# Swapping side chains on a minibinder for ribonuclease P subunit p14

The target was ribonuclease P protein subunit p14-like isoform X1 from Priapulus caudatus, or possibly one domain of it. Its binding site combined a largely hydrophobic helical surface with neighboring strands and loops.

Target sequence: MYERRVITKSEFHYMRVSLDVQNPAKALPVELTNVYFKQAVTAALTRLFGDIGGAMVAVDVLKYNEGDRSAILRVHSHNLVKLWSALTLTDRYMSRKCAFRVHQVSPYLMGLAVNSREYEHT

The starting design was a minibinder of 70 residues: GSEGEEEKEERKEKIERVIRATEEILERLEEELKEAKEEGDEEMEEDLEELIENAEDFMEFLRSELRKLS

Computed backbone of the complex, before any changes:
Amino acid sequence: MYERRVITKSEFHYMRVSLDVQNPAKALPVELTNVYFKQAVTAALTRLFGDIGGAMVAVDVLKYNEGDRSAILRVHSHNLVKLWSALTLTDRYMSRKCAFRVHQVSPYLMGLAVNSREYEHT
Amino acid sequence: GSEGEEEKEERKEKIERVIRATEEILERLEEELKEAKEEGDEEMEEDLEELIENAEDFMEFLRSELRKLS
């Protein structure tokens, strides 16, 4: 029985990310959905790494909030920087100007669950 | 070969933006590593050192891709 595994040498990392779209007050209803959000993430990976390479960066969308178009993403730790960079490269999806913002990264999902207070690390 | 200069320039600019973003990621990771060391959080130190290595490897890949476009 491993008791020393209290910490995670994290197999996964979690990102809190939002998608800013051009002219959000005029966004089509479909552009606010979690399906659109997930497709934008997938497209970013495919654009940078190709269909096969992008599929090797498995990303789970754990939560999506339509109010601010934010989500929690789970990814294998060795792919975190690749995912982050692919999101950064994104400047449009489906001919809409857009940008991802990475708000927080954590090896623990629980860290994101209470993150609004932890933003004040200063 | 003889490729469109505009396409190469657009791809070059995108890669340069990703390089800058990866450098920003490295800076954030290094700051968090400093904080982890000051707190004696060895678990976070190991995590952050692995992420930094991954970011540095990715940076080398990006610079190699950029050179192919020059």

All structures and outcomes here came from a model's predictions, and none was measured in an experiment.

The binder's first helix laid K14, V18, A21, T22, I25 and R28 along the target's W84, S85, T88 and L89. Its second helix ran from M44, beside the target's P107 and Y108, to F58, beside the target's F49. A script chose the swaps, and each round was compared with the current lead, the best design up to that point.

## Round 1: R17K and F58L

Swapping R to K at position 17 and F to L at position 58 made the design less likely to bind, by the model. In the first helix, R17 had only grazed the target's T88 and L89. In the second, F58 had nestled against the target's F49, V81, K82 and S85. The variant could not be placed reliably. Losing the aromatic ring was a plausible cause, but this round could not separate the swaps.

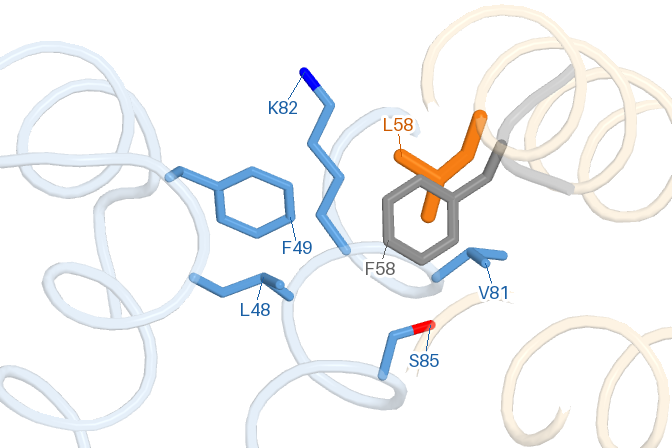
F58L beside target L48, F49, V81, K82 and S85, with the old side chain gray, the new one orange and target residues blue. These views use one predicted model apiece and draw its polar contacts as dashes; some don't hold up in repeat predictions, and the text doesn't count them.

## Round 2: I25L

With I to L at position 25, predicted binding became far less likely. I25, midway along the first helix, had rested on the target's W84, and the variant found no convincing position. Leucine is equally large and greasy but branches farther from the backbone, so shape may have mattered against the tryptophan ring.

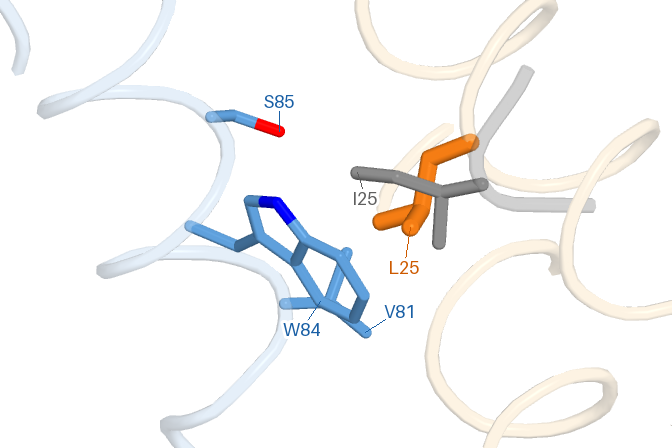
I25L near target V81, W84 and S85.

## Round 3: I25Q and F58N

The model judged I to Q at position 25, together with F to N at position 58, far less likely to bind. Polar amides replaced the side chains that had covered the target's W84 and F49, and no dependable complex emerged. Amides are costly to bury without hydrogen-bond partners, which could have hurt at either spot.

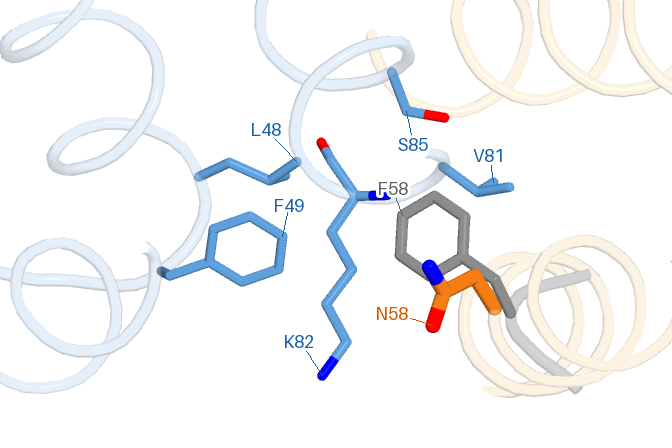
F58N, laid onto the earlier design's pose, with target L48, F49, V81, K82 and S85.

## Round 4: F58D

Changing F to D at position 58 lowered the modelled likelihood of binding and left the binder's placement uncertain. Although the target's K82 offered a positive charge nearby, a short carboxylate was probably a poor substitute for a ring lying against the target's F49 and V81.

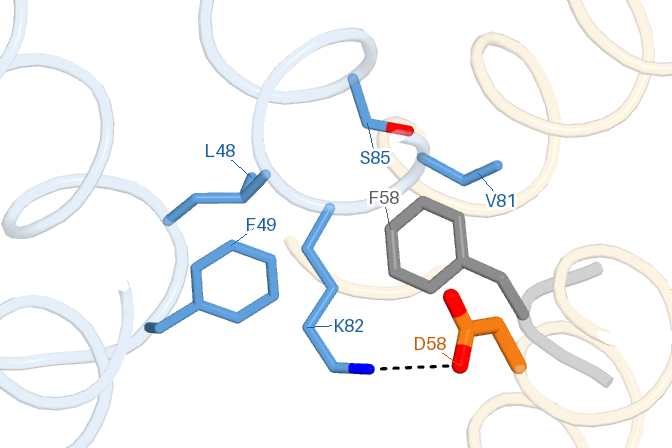
F58D among target L48, F49, V81, K82 and S85.

## Round 5: I25L and E43D

I to L at position 25 returned alongside E to D at position 43, and the design was predicted to be less likely to bind. I25 had leaned on the target's W84, while E43, early in the second helix, had just brushed the target's Y108. Again there was no trustworthy pose. The setback was smaller than with I25L alone, for reasons the contacts did not reveal.

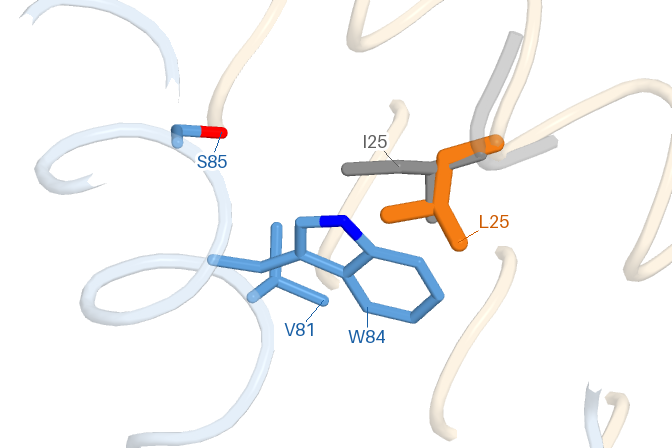
I25L shown with target V81, W84 and S85.

## Round 6: A55F

A to F at position 55 left the design far less likely to bind, according to the model. The methyl group of A55, in the second helix, had sat directly on the target's V81. The variant had no clear docking position, suggesting that the bulky ring lacked room there.

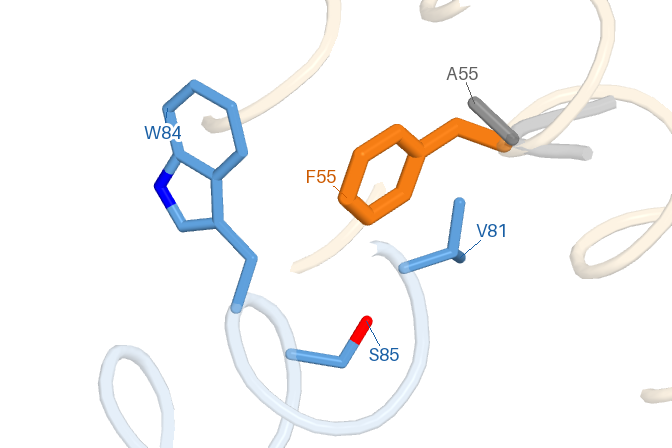
A55F beside target V81, W84 and S85.

## Round 7: L51S

Binding was less likely, in the model's view, after L to S at position 51. From the middle of the second helix, L51 had pressed against the target's H13 and L80. The serine variant could not be positioned with confidence, perhaps because a small polar group left that surface poorly covered.

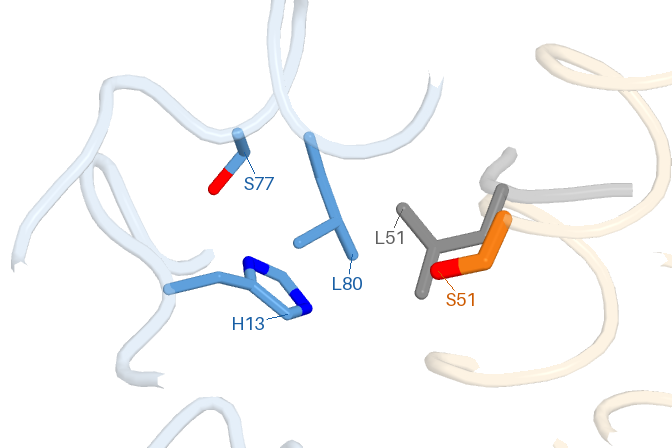
L51S near target H13, S77 and L80.

## Round 8: L51M

L to M at position 51 also reduced the predicted chance of binding. Methionine kept the hydrophobic character that leucine had offered the target's H13 and L80, yet its placement remained unresolved. Its longer, more flexible chain may have fitted poorly. The starting design was still the current lead.

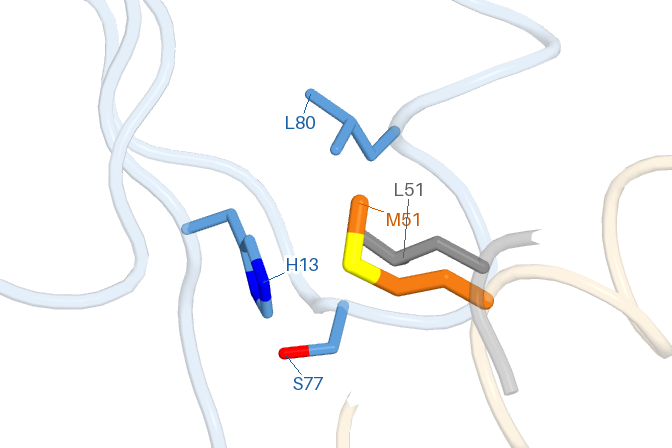
L51M near target H13, S77 and L80.

## Round 9: L51V

After L to V at position 51, the model rated the design far more likely to bind. V51 touched the same target residues as leucine, H13 and L80, and the binder's neighboring E50 gained a salt bridge to the target's K9. Taken with serine and methionine, this suggested a preference for something both compact and hydrophobic, which may have let the helix settle better. This variant became the current lead, and later rounds carried V51.

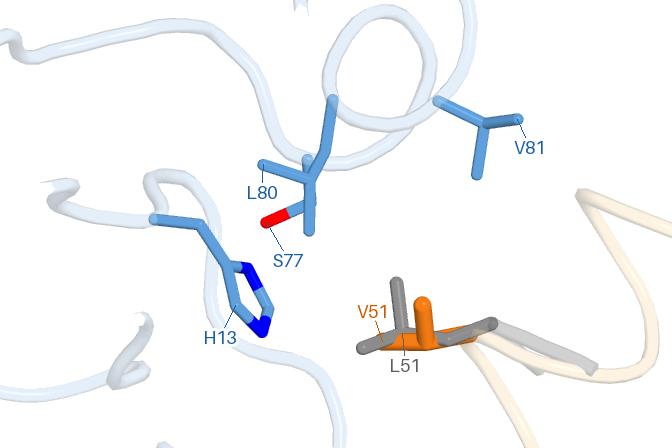
L51V with target H13, S77, L80 and V81.

## Round 10: A21V and E46R

Pairing A to V at position 21 with E to R at position 46 gave a design less likely to bind, by the model. In the first helix, V21 kept alanine's contacts with the target's T88 and L89 and added S85, to which the binder's T22 also formed a hydrogen bond. In the second, E46 had skimmed the target's T8, whereas R46 touched nothing consistently. These contacts did not explain the decline, and neither swap was tested alone.

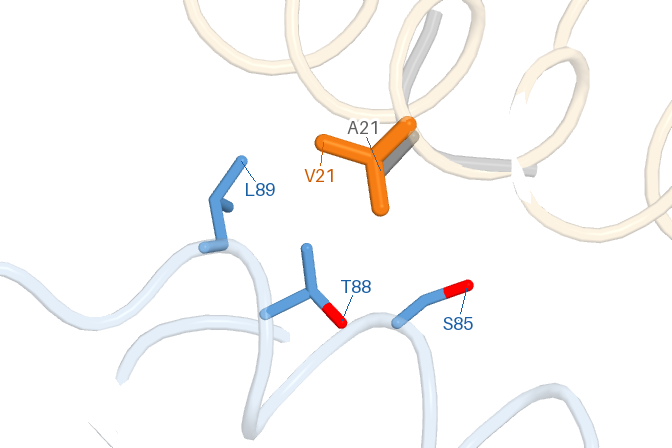
A21V against target S85, T88 and L89.

## Round 11: M44W and E46K

The predicted likelihood of binding fell sharply with M to W at position 44 and E to K at position 46. M44 had lain on the target's P107, and W44 reached S106 as well. Position 46 traded a faint touch on the target's T8 for one on I7. Tryptophan's bulk or the charge reversal could have been responsible. Both variants with a positive residue at 46 had lost ground, but each carried another swap.

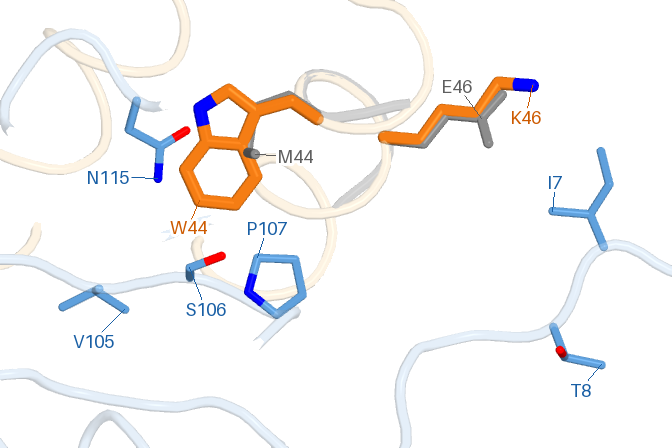
M44W and E46K with target I7, T8, V105, S106, P107 and N115.

## Round 12: K14E and E32K

K to E at position 14 plus E to K at position 32, both in the first helix, made binding far less likely in the prediction. In the current lead, K14 had hydrogen-bonded to the backbone of the target's R47, while E32 had no lasting target contact. The variant lacked a reliable pose. Glutamate cannot donate that bond as lysine does, making position 14 the more obvious suspect, though the swaps were not separated.

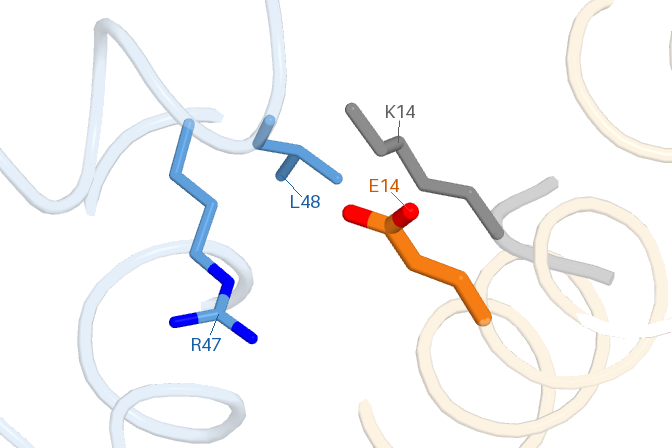
K14E beside target R47 and L48.

## Round 13: L29F

By the model, L to F at position 29 was far less likely to bind. L29, one helical turn beyond I25, had also rested on the target's W84 in the current lead. Aromatic rings can stack well, but this variant never settled convincingly, so the larger side chain may have crowded the tryptophan or the binder's own core.

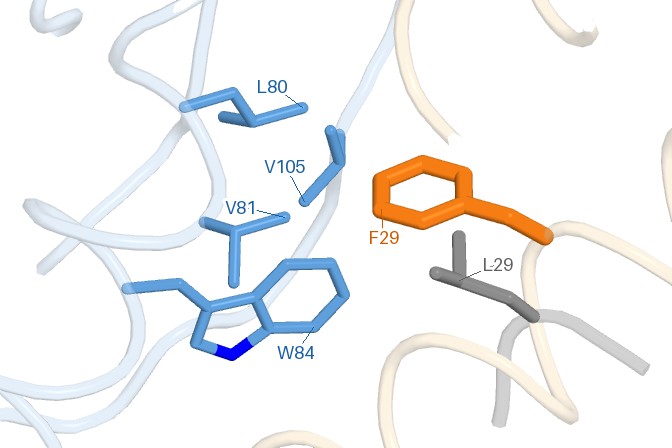
L29F near target L80, V81, W84 and V105.

## Round 14: F58L

On its own, F to L at position 58 cut the computed chance of binding steeply. F58 had packed against the target's F49 and K82, and with leucine the complex became uncertain. Every replacement tried here had appeared in a poorer design, suggesting that the broad, flat ring supplied something neither polar groups nor leucine could.

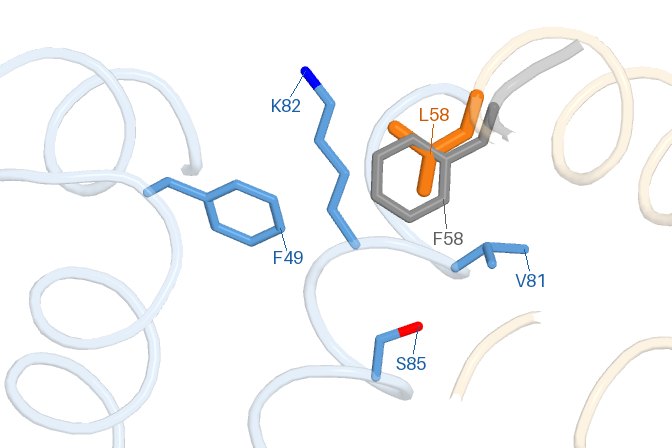
F58L with target F49, V81, K82 and S85.

## Round 15: E3L and T22V

E to L at position 3, combined with T to V at position 22, made the design more likely to bind, by the model. Position 3, at the start of the first helix, had no regular target contact before or after. T22 had only glanced off the target's V81 and S85 in the current lead, whereas V22 packed against V81, and the binder's A21 gained contact with S85. Trading a hydroxyl for a methyl plausibly suited the greasy V81, though a contribution from L3 could not be excluded. Both swaps joined the current lead.

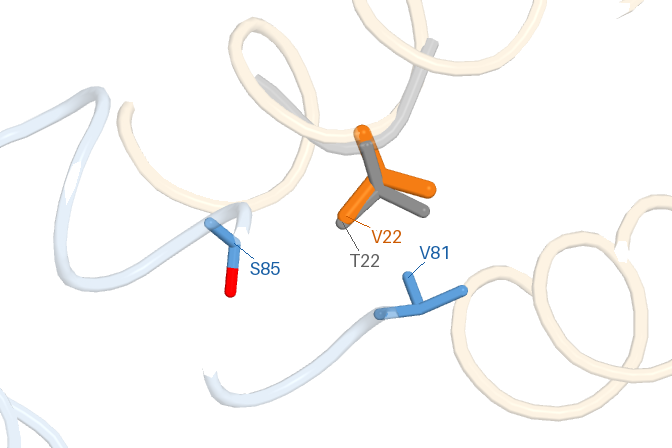
T22V beside target V81 and S85.

## Round 16: D47I

The model found binding far less likely with D to I at position 47. In the second helix, D47 had hydrogen-bonded to the target's H13 and touched P107. Isoleucine kept only the proline contact, and the binder's V51 lost the target's L80. New contacts from the first helix, K14 to the target's L48 backbone, R17 to L89 and I25 to V81, did not compensate. The hydrogen bond may have helped hold the second helix in place.

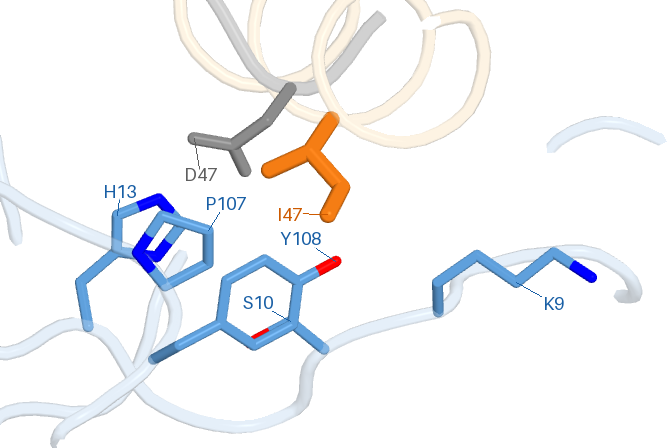
D47I with target K9, S10, H13, P107 and Y108.

## The resulting design

The best design came from round 15 and carried E3L, T22V and L51V. The model rated it far more likely to bind than the start and was confident in its interface.

Final sequence: GSLGEEEKEERKEKIERVIRAVEEILERLEEELKEAKEEGDEEMEEDLEEVIENAEDFMEFLRSELRKLS

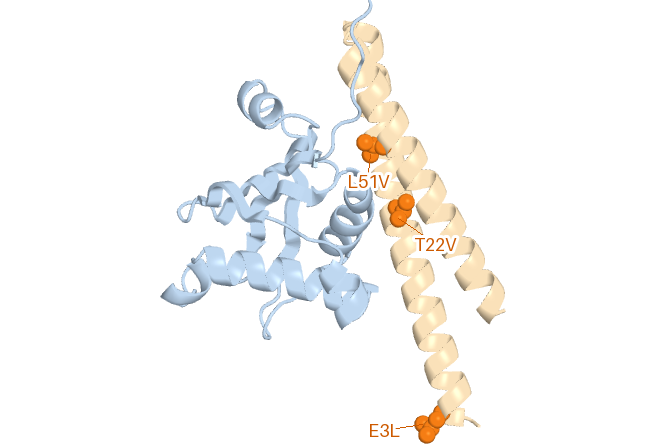
The final complex, with the target pale blue, the binder pale orange and side chains that differ from the start as orange spheres.

## What this target wants from a binder

The predictions favored closely fitted hydrophobic side chains. On the binder's first helix, that meant I25 and L29 against the target's W84, with V18, A21 and V22 covering the target's L48, V81, S85, T88 and L89. On the second, it meant compact V51 at the target's H13 and L80, tiny A55 at V81, aromatic F58 at F49 and K82, and M44 at P107.

Polar contacts framed this patch in the model. The binder's K14 donated a hydrogen bond to the target's R47 backbone, D47 bonded to the target's H13, and E50 paired with the target's K9. The binder's R28, never swapped, lay on the target's W84 and bonded to the backbone of V102 and H103.

The predictions argued against bulky rings at binder positions 29 and 55, leucine at 25, serine or methionine at 51, losing the ring at 58, and a hydrophobic replacement for D47. Charge reversals at 14 and 46, valine at 21 and tryptophan at 44 also looked unpromising, though only in paired swaps. Overall, the model favored a matching shape over extra bulk.